Side-chain substitutions in an antibody Fv against a mycobacterial thioesterase domain-containing protein

The site on this Mycobacterium thioesterase domain-containing protein posed a problem of mixed chemistry. Hydrophobic side chains on its strands and helices lay beside loops bearing arginine, lysine and exposed backbone, and a single antibody surface had to accommodate them all. Every structure and change in binding described here was predicted by computation, and none was observed experimentally.

Target sequence: MNTALPPQLSALNARFETGSRLDKFLKVSFSPGPERFTAFMALSGGSVAEMLDQTATHCGTLVTGKGLPTLTMTVNYLRAGTGSSFIATTRMLSLTRTSALLRAELADEQGRAIASASVAANLRDITRYL

Starting Fv: VH: QVQLVQSGAEVKKPGASVKVSCKGSGYSFINNTMHWVRQAPGQRLEWIGEINPLYRALRYNQKFKGRVTLTVDISASTAYMELSSLRSEDTAVYYCARSHIIGRIIYIWGQGTLVTVSS VL: DVVMTQSPLSLPVTPGEPASISCRSSQSFVEEDDDNLLNWYLQKPGQSPQLLIYGVSKRASGVPDRFSGSGSGTDFTLKISRVEAEDVGVYYCMQYTLEQNTFGQGTKVEIK

Predicted structure:
């Protein structure tokens, strides 16, 4: 059986939990493998950033139907990511014809904040075939 | 080939609920949005709502808010529409229909499921 | 709330003649939004609907070129340049918005 998740999300062992096109948010859970943790059993900073970026990009695609190549991302690391599962949430803050601004937050399974990101992205048309 | 096959006709009493299924084949179920549309006898088509199986995102026609629930079983490539608190005016043919992931253009339709609500 | 109004509601035609169906929306949707938010469907007798025109004017795969769509703002038109017997059925316009999709009342095209 094929889950058909996008490869970047599959590599993070992701699951889409809820999303709203009208309310412009997306919630994703992650259960990454041990390769994503440091020797001190904390989620690597690069993995945290990827979780935030992927969740923001897919929130933008859900809302706009377009691809969202990231222009800039600022990540604030707040707490070591320990435990086995993590929840990212993203809301779209601003949308123009050519760009989007999103806020993403990552939390552990107890709801403690691990990191937040501000993500600015372009919009690219990805759907032309019917 | 792409096909949407719906469950069979149902007869219900007012106040009951009905759950119609729609099994998709011949395409990537998770990468396409499923819509539900109904048509009462002699009436126009009426959009009920949609579910995006990838993001599990939902949109509902305000008219049905509170009475309709849309779900998917991705492993079975099946979408479900449940309508509760049925009334006689809910008698209609219920269609599932498929669009691309963004949900803007509906282009593949199921065969329809007649739901009759009578006392 | 968006209301879509079709005219005429019944359209008897002679085969070989042109036909024209009007669809008017209560609100305009021609903004910077990705366009092309008005579609046309045909429901032949006893069948499920089928897509004819999407994005105001683009024909769906397999749709003959005698079908054309046009319009802007709140006013849209579907034309059939030469009606054939297989074109009978009910024609619906549908407007997509972020909140919902809304169909017109339908225009029944039949051979007189």
């Amino acid at each position: 059986m094929n889950t058909a998740l996008p490869p970047q999300l599959s590599a993070l062992n992701a699951r889409f939990e809820t999303g709203s096109r009208l309310d412009k948010f997306l919630k994703v859970s992650f259960s990454p493998g041990p390769e994503r943790f440091t020797a001190f059993m904390a989620l690597s900073g690069g993995s945290v950033a990827e979780m935030l970026d992927q969740t923001a990009t897919h929130c933008g695609t859900l809302v706009t139907g377009k691809g969202l190549p990231t222009l800039t991302m600022t990540v604030n690391y707040l707490r070591a990511g320990t435990g086995s599962s993590f929840i990212a949430t993203t809301r779209m803050l601003s949308l123009t014809r050519t760009s989007a601004l999103l806020r993403a937050e990552l939390a552990d399974e107890q709801g403690r904040a691990i990191a937040s990101a501000s993500v600015a992205a372009n919009l690219r048309d990805i759907t032309r075939y019917l | 080939q792409v096909q949407l096959v719906q469950s069979g006709a149902e007869v219900k009493k007012p106040g009951a609920s009905v759950k119609v299924s729609c099994k998709g084949s011949g395409y990537s179920f998770i990468n396409n949005t499923m819509h539900w549309v109904r048509q009462a006898p002699g009436q126009r088509l009426e959009w009920i709502g949609e579910i995006n199986p990838l993001y599990r995102a939902l949109r509902y026609n305000q008219k049905f808010k509170g009475r309709v629930t849309l779900t998917v079983d991705i492993s079975a490539s099946t979408a479900y529409m449940e309508l509760s608190s049925l009334r006689s005016e809910d008698t209609a043919v219920y269609y599932c229909a498929r669009s691309h992931i963004i949900g803007r253009i509906i282009y593949i339709w199921g065969q329809g499921t007649l739901v009759t609500v009578s006392s | 709330d968006v209301v879509m109004t079709q005219s005429p509601l019944s359209l008897p035609v002679t085969p070989g003649e042109p036909a024209s169906i009007s669809c008017r929306s209560s609100q305009s949707f021609v903004e910077e939004d990705d366009d092309n938010l008005l579609n046309w469907y045909l429901q032949k007798p006893g069948q499920s609907p089928q897509l004819l025109i999407y994005g105001v004017s683009k024909r769906a795969s397999g749709v003959p070129d005698r079908f054309s769509g046009s319009g802007s703002g709140t006013d849209f038109t579907l034309k059939i340049s030469r009606v054939e017997a297989e074109d009978v059925g009910v024609y619906y316009c549908m407007q997509y918005t972020l909140e919902q999709n809304t169909f017109g009342q339908g225009t029944k095209v039949e051979i007189k």

Residues are numbered sequentially along each chain. Antibody residues are labelled heavy or light, and all others belong to the target. Each design was made from, and compared with, the best so far, called the working design.

The first design carried heavy Y55Q/I102K. Heavy Tyr55, in CDR-H2, had rested against Phe16, Leu26, His58 and Leu62 and hydrogen-bonded to His58. Heavy Ile102, in CDR-H3, had touched Gly65 and Thr127, with a backbone hydrogen bond to Arg21. The design scored below the start and could not be placed reliably on the target. Losing the ring or bringing lysine to a basic site could each have been responsible.

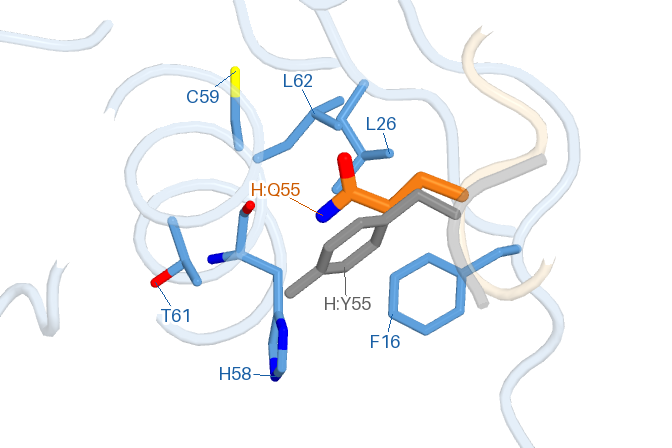
Heavy Y55Q overlaid on the earlier pose near Phe16, Leu26, His58 and Leu62, with the old side chain gray, the new one orange and target residues blue. These views use one predicted model apiece and draw its polar contacts as dashes; the text counts only contacts that most of the models share.

Heavy I105F/Y107M altered two CDR-H3 residues near the terminal Leu130, which the isoleucine had grazed and the tyrosine had lain against. It scored level with the start and was set aside. Heavy Phe105 now met Leu130 while heavy Met107 had no lasting partner, so one contact may have replaced the other.

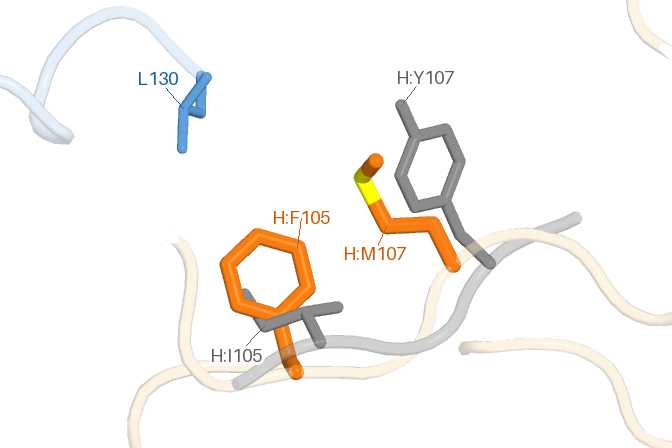
Heavy I105F/Y107M beside Leu130.

Heavy Y107D replaced the same tyrosine against Leu130, this time alone. Scoring above the start, it became the working design. The aspartate hardly reached Leu130, and heavy Arg56 gained contact with Glu17. These contacts offered little explanation, though a negative charge plausibly suited the basic surroundings.

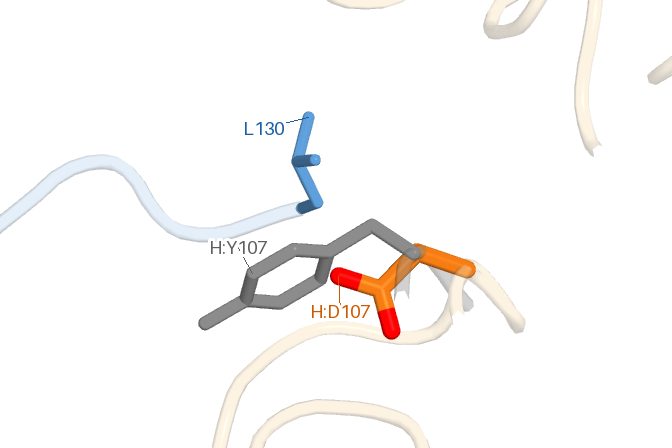
Heavy Y107D beside Leu130.

In heavy Y55F/G103Y, the tyrosine bonded to His58 lost its hydroxyl, and a glycine that had brushed Tyr129 and Leu130 acquired a ring. The result scored far below the working design, and its placement was uncertain. Either the missing hydrogen bond or crowding of CDR-H3 could account for this.

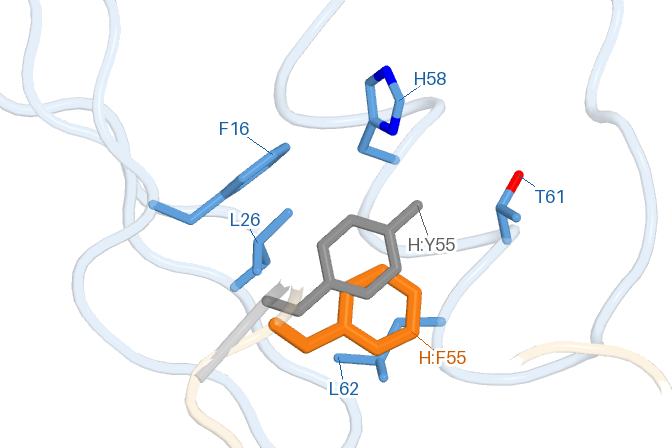
Heavy Y55F overlaid on the earlier pose among Phe16, Leu26, His58, Thr61 and Leu62.

Light D33K reversed the charge of a CDR-L1 residue with no persistent target contact. This design scored below the working design. The lysine found no partner either, and heavy Arg56 left Glu17. Longer-range repulsion from the basic site was a possible cause.

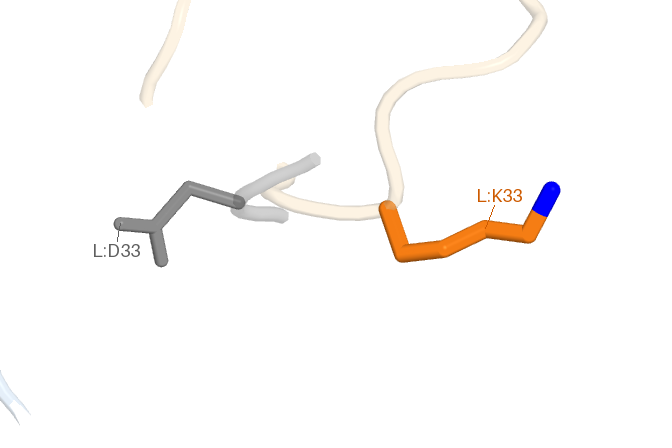
Light D33K, with the old binder overlaid on the new pose and no target residue near enough to draw.

Next came heavy I102L/G103S. In the working design, the isoleucine lay against Thr61, Gly65, Ile126 and Tyr129, and the glycine skimmed Tyr129 and Leu130. The pair scored below that design. Heavy Leu102 touched Ile126 and Leu130, heavy Ser103 met Thr127, and contacts from heavy His100 to Tyr129 and light Tyr54 to Leu130 disappeared. The loop seemed to fit the target's tail less well, though neither substitution could be singled out.

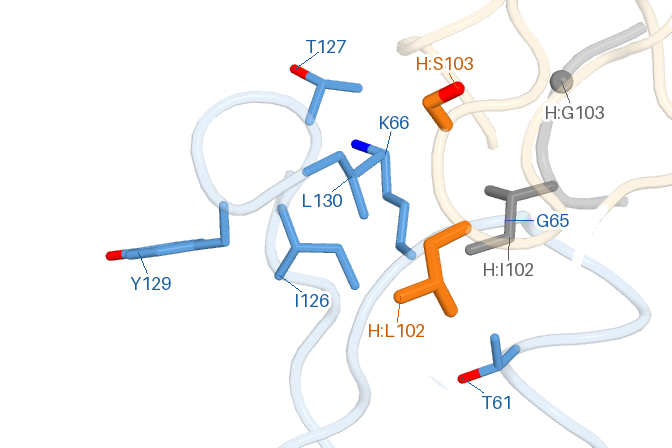
Heavy I102L/G103S near Thr61, Gly65, Ile126, Thr127, Tyr129 and Leu130.

Heavy S28H/I102Q/R104L changed the same isoleucine, a CDR-H1 serine without a regular partner, and an arginine that had bonded to the Val63 backbone while lying against the like-charged Arg21. It scored below the working design. Heavy His28 reached Asn2 and heavy Leu104 touched Gly65, but heavy Gln102 retained only Ile126. Reduced hydrophobic packing and the lost hydrogen bond may have outweighed any relief from repulsion.

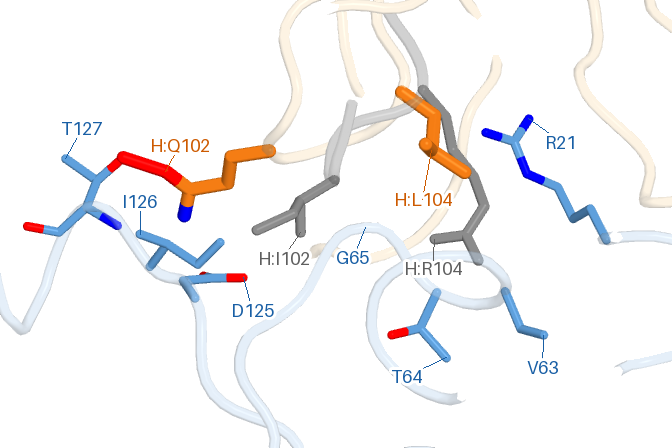
Heavy I102Q/R104L near Arg21, Val63, Gly65 and Ile126, with the old binder overlaid on the new pose.

Heavy I30Y/R104F put rings in place of that arginine and of a CDR-H1 isoleucine touching Thr3. The design scored on a par with the working design and was not retained. Heavy Tyr30 spread over Thr3, Ala4 and Leu5, while heavy Phe104 covered Arg21, Val63, Thr64 and Gly65. Broader packing perhaps compensated for losing the arginine's hydrogen bond.

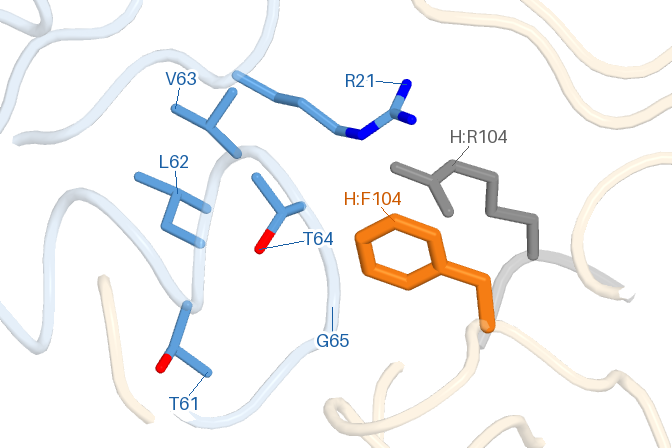
Heavy R104F near Arg21 and the stretch from Thr61 to Gly65.

Light D33Y/Y96D replaced the unengaged CDR-L1 aspartate and a CDR-L3 tyrosine that had hydrogen-bonded to Arg21. This combination scored far above the working design and took its place. Light Asp96 formed a salt bridge with Arg21, and light Tyr33 bonded to the Val63 backbone while touching Thr64 and Leu95. Backbone hydrogen bonds also appeared from heavy Tyr55 to Gly19 and from heavy Gly103 to Gly65. Charge pairing and added packing could both have contributed.

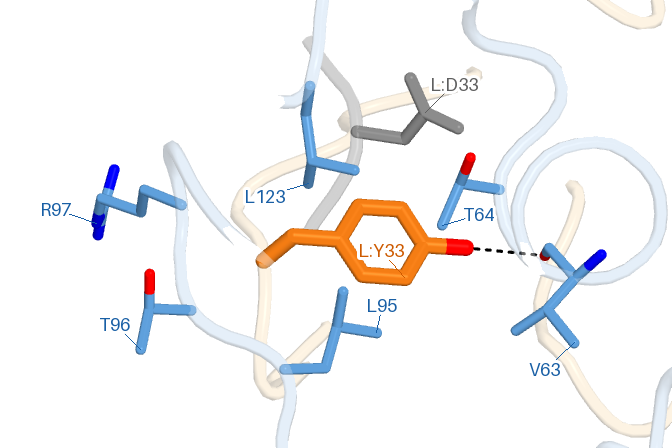
Light D33Y near Val63, Thr64 and Leu95, with the old binder overlaid on the new pose.

Heavy N52M/L58E was combined with light D34R. The two heavy residues had only grazed Leu62 and Gly19, respectively, whereas light Asp34 had formed a salt bridge with Arg97. The design scored below the working design. Heavy Met52 settled against Leu62, heavy Glu58 had no stable contact, and light Arg34 sat near Arg21. Exchanging an attraction for a repulsion was a likely cost, although it was not tested alone.

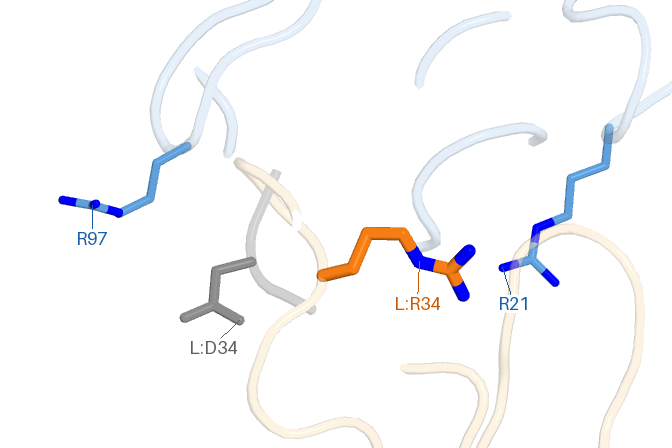
Light D34R with Arg21 and Arg97.

Heavy Y27S with light D96V removed a tyrosine at the edge of Asn2 and the aspartate paired with Arg21. It scored far below the working design. Neither new residue held a target contact, and heavy Arg56 and heavy Arg59 parted from Glu17 and Arg21, respectively. The broken salt bridge was the likeliest explanation, but the tyrosine might also have supported CDR-H1.

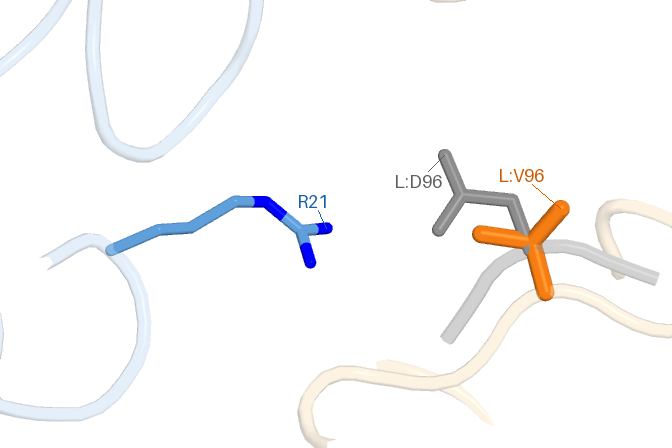
Light D96V beside Arg21.

Heavy L54V shortened a CDR-H2 side chain resting on Phe16. On its own, it scored far below the working design. The valine still touched Phe16, but heavy Ala57 lost Gly19. So modest a change in contacts only partly explained the drop; valine's shorter reach and branching near the backbone may have disturbed the seating of the loop.

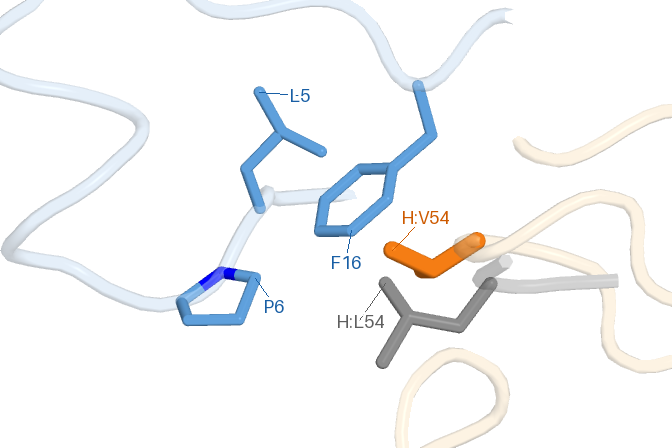
Heavy L54V near Leu5, Pro6 and Phe16.

Heavy N31D/P53I/I102L changed two residues without consistent target contacts, along with the isoleucine that by then lay against Ile126 and Leu130. The design scored above the working design, and all three substitutions were carried forward. Heavy Asp31 and heavy Ile53 remained unengaged, whereas heavy Leu102 met Lys66, Ile126 and Arg128 and formed a backbone hydrogen bond with Arg128. Heavy Tyr55 gained Thr61 but lost its bond to Gly19. Since heavy I102L had scored lower alongside heavy G103S, any benefit from leucine might have depended on its surroundings.

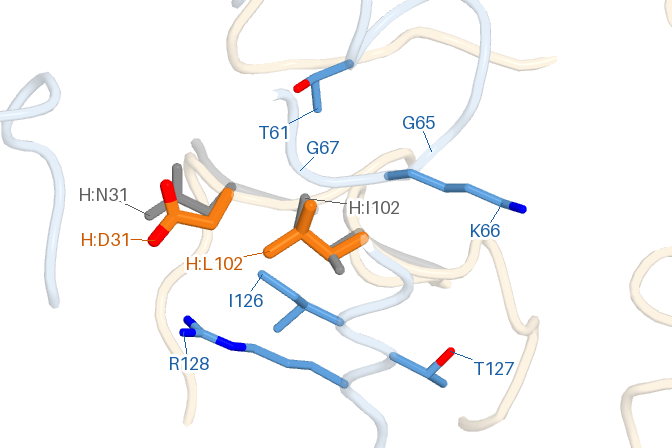
Heavy N31D/I102L, with Gly65, Lys66, Ile126 and Arg128 among the target residues drawn.

Heavy L102H/R104N/D107M replaced that leucine and two other CDR-H3 residues. The arginine had touched Arg21, Thr64 and Gly65 and bonded to the backbones of Val63 and Thr64, while the aspartate had come to touch Tyr129 and bond to the Leu130 backbone. Together the substitutions scored far below the working design. Heavy His102 met Thr61 and Ile126, heavy Asn104 scarcely reached Arg21, and heavy Met107 lay against Leu130. All three positions had lost their hydrogen bonds to target backbone, probably at a shared cost.

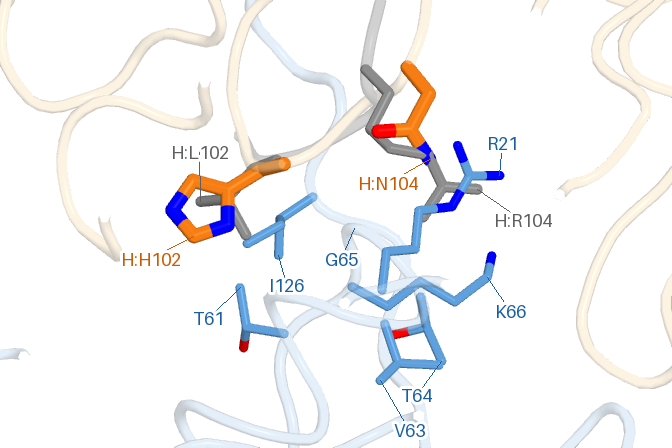
Heavy L102H/R104N near Arg21, Thr61, Val63, Thr64 and Ile126.

Heavy R104Y with light T97W exchanged the same backbone-bonding arginine and a CDR-L3 threonine on the fringe of Arg21. The design scored about even with the working design, which was kept. Heavy Tyr104 lay against Arg21, Leu62 and Gly65 and bonded to the Leu62 backbone, apparently standing in for arginine. Light Trp97 remained peripheral despite its size.

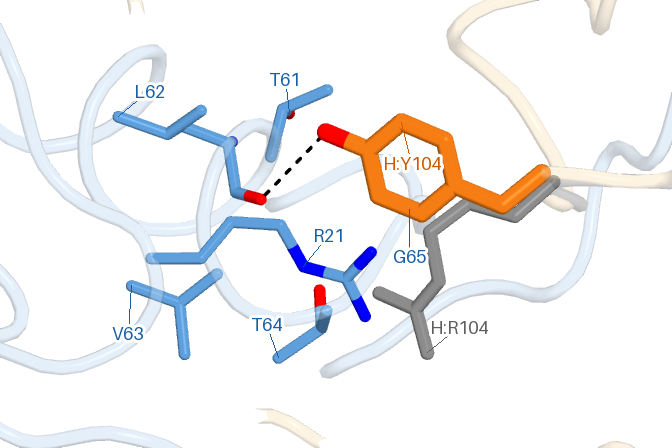
Heavy R104Y near Arg21, Leu62 and Gly65.

Light T97I altered only that threonine at the margin of Arg21. It scored neither clearly above nor below the working design and was not adopted. The isoleucine likewise only brushed Arg21, suggesting that little depended on this side chain.

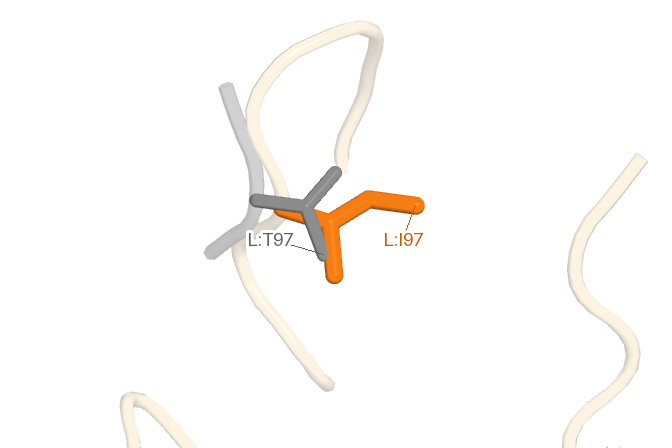
Light T97I, with no target residue near enough to draw.

The best design overall therefore carried heavy N31D/P53I/I102L/Y107D and light D33Y/Y96D. It scored far above the start, and its interface was predicted with confidence.

Final Fv: VH: QVQLVQSGAEVKKPGASVKVSCKGSGYSFIDNTMHWVRQAPGQRLEWIGEINILYRALRYNQKFKGRVTLTVDISASTAYMELSSLRSEDTAVYYCARSHILGRIIDIWGQGTLVTVSS VL: DVVMTQSPLSLPVTPGEPASISCRSSQSFVEEYDDNLLNWYLQKPGQSPQLLIYGVSKRASGVPDRFSGSGSGTDFTLKISRVEAEDVGVYYCMQDTLEQNTFGQGTKVEIK

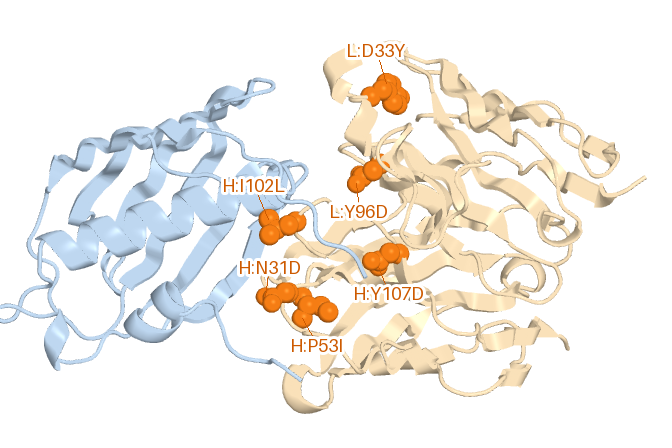
The final complex, with the target pale blue, the antibody pale orange and side chains that differ from the start as orange spheres.

The predictions favored a hydrophobic anchor in CDR-H2, with heavy Leu54 on Phe16 and heavy Tyr55 lying among Phe16, Leu26 and Leu62 while bonding to His58. In CDR-H3 they favored an aliphatic residue at heavy position 102 against Ile126, heavy Gly103 beside the Gly65 backbone, and heavy Asp107 near the target's tail. Heavy position 104 appeared to accept arginine or an aromatic ring. In the light chain, the preferred combination was light Asp96, paired with Arg21, and light Tyr33, whose contacts varied between models. Light position 97 was permissive.

The clearest changes to avoid, each tested alone, were valine at heavy position 54 and lysine at light position 33. Combined substitutions argued less directly against replacing heavy Tyr55 or heavy Gly103, making heavy position 102 polar, or removing light Asp34 or light Asp96. Overall, predicted binding was best when close hydrophobic packing and hydrogen bonds to exposed backbone were accompanied by acidic side chains facing the target's basic loops.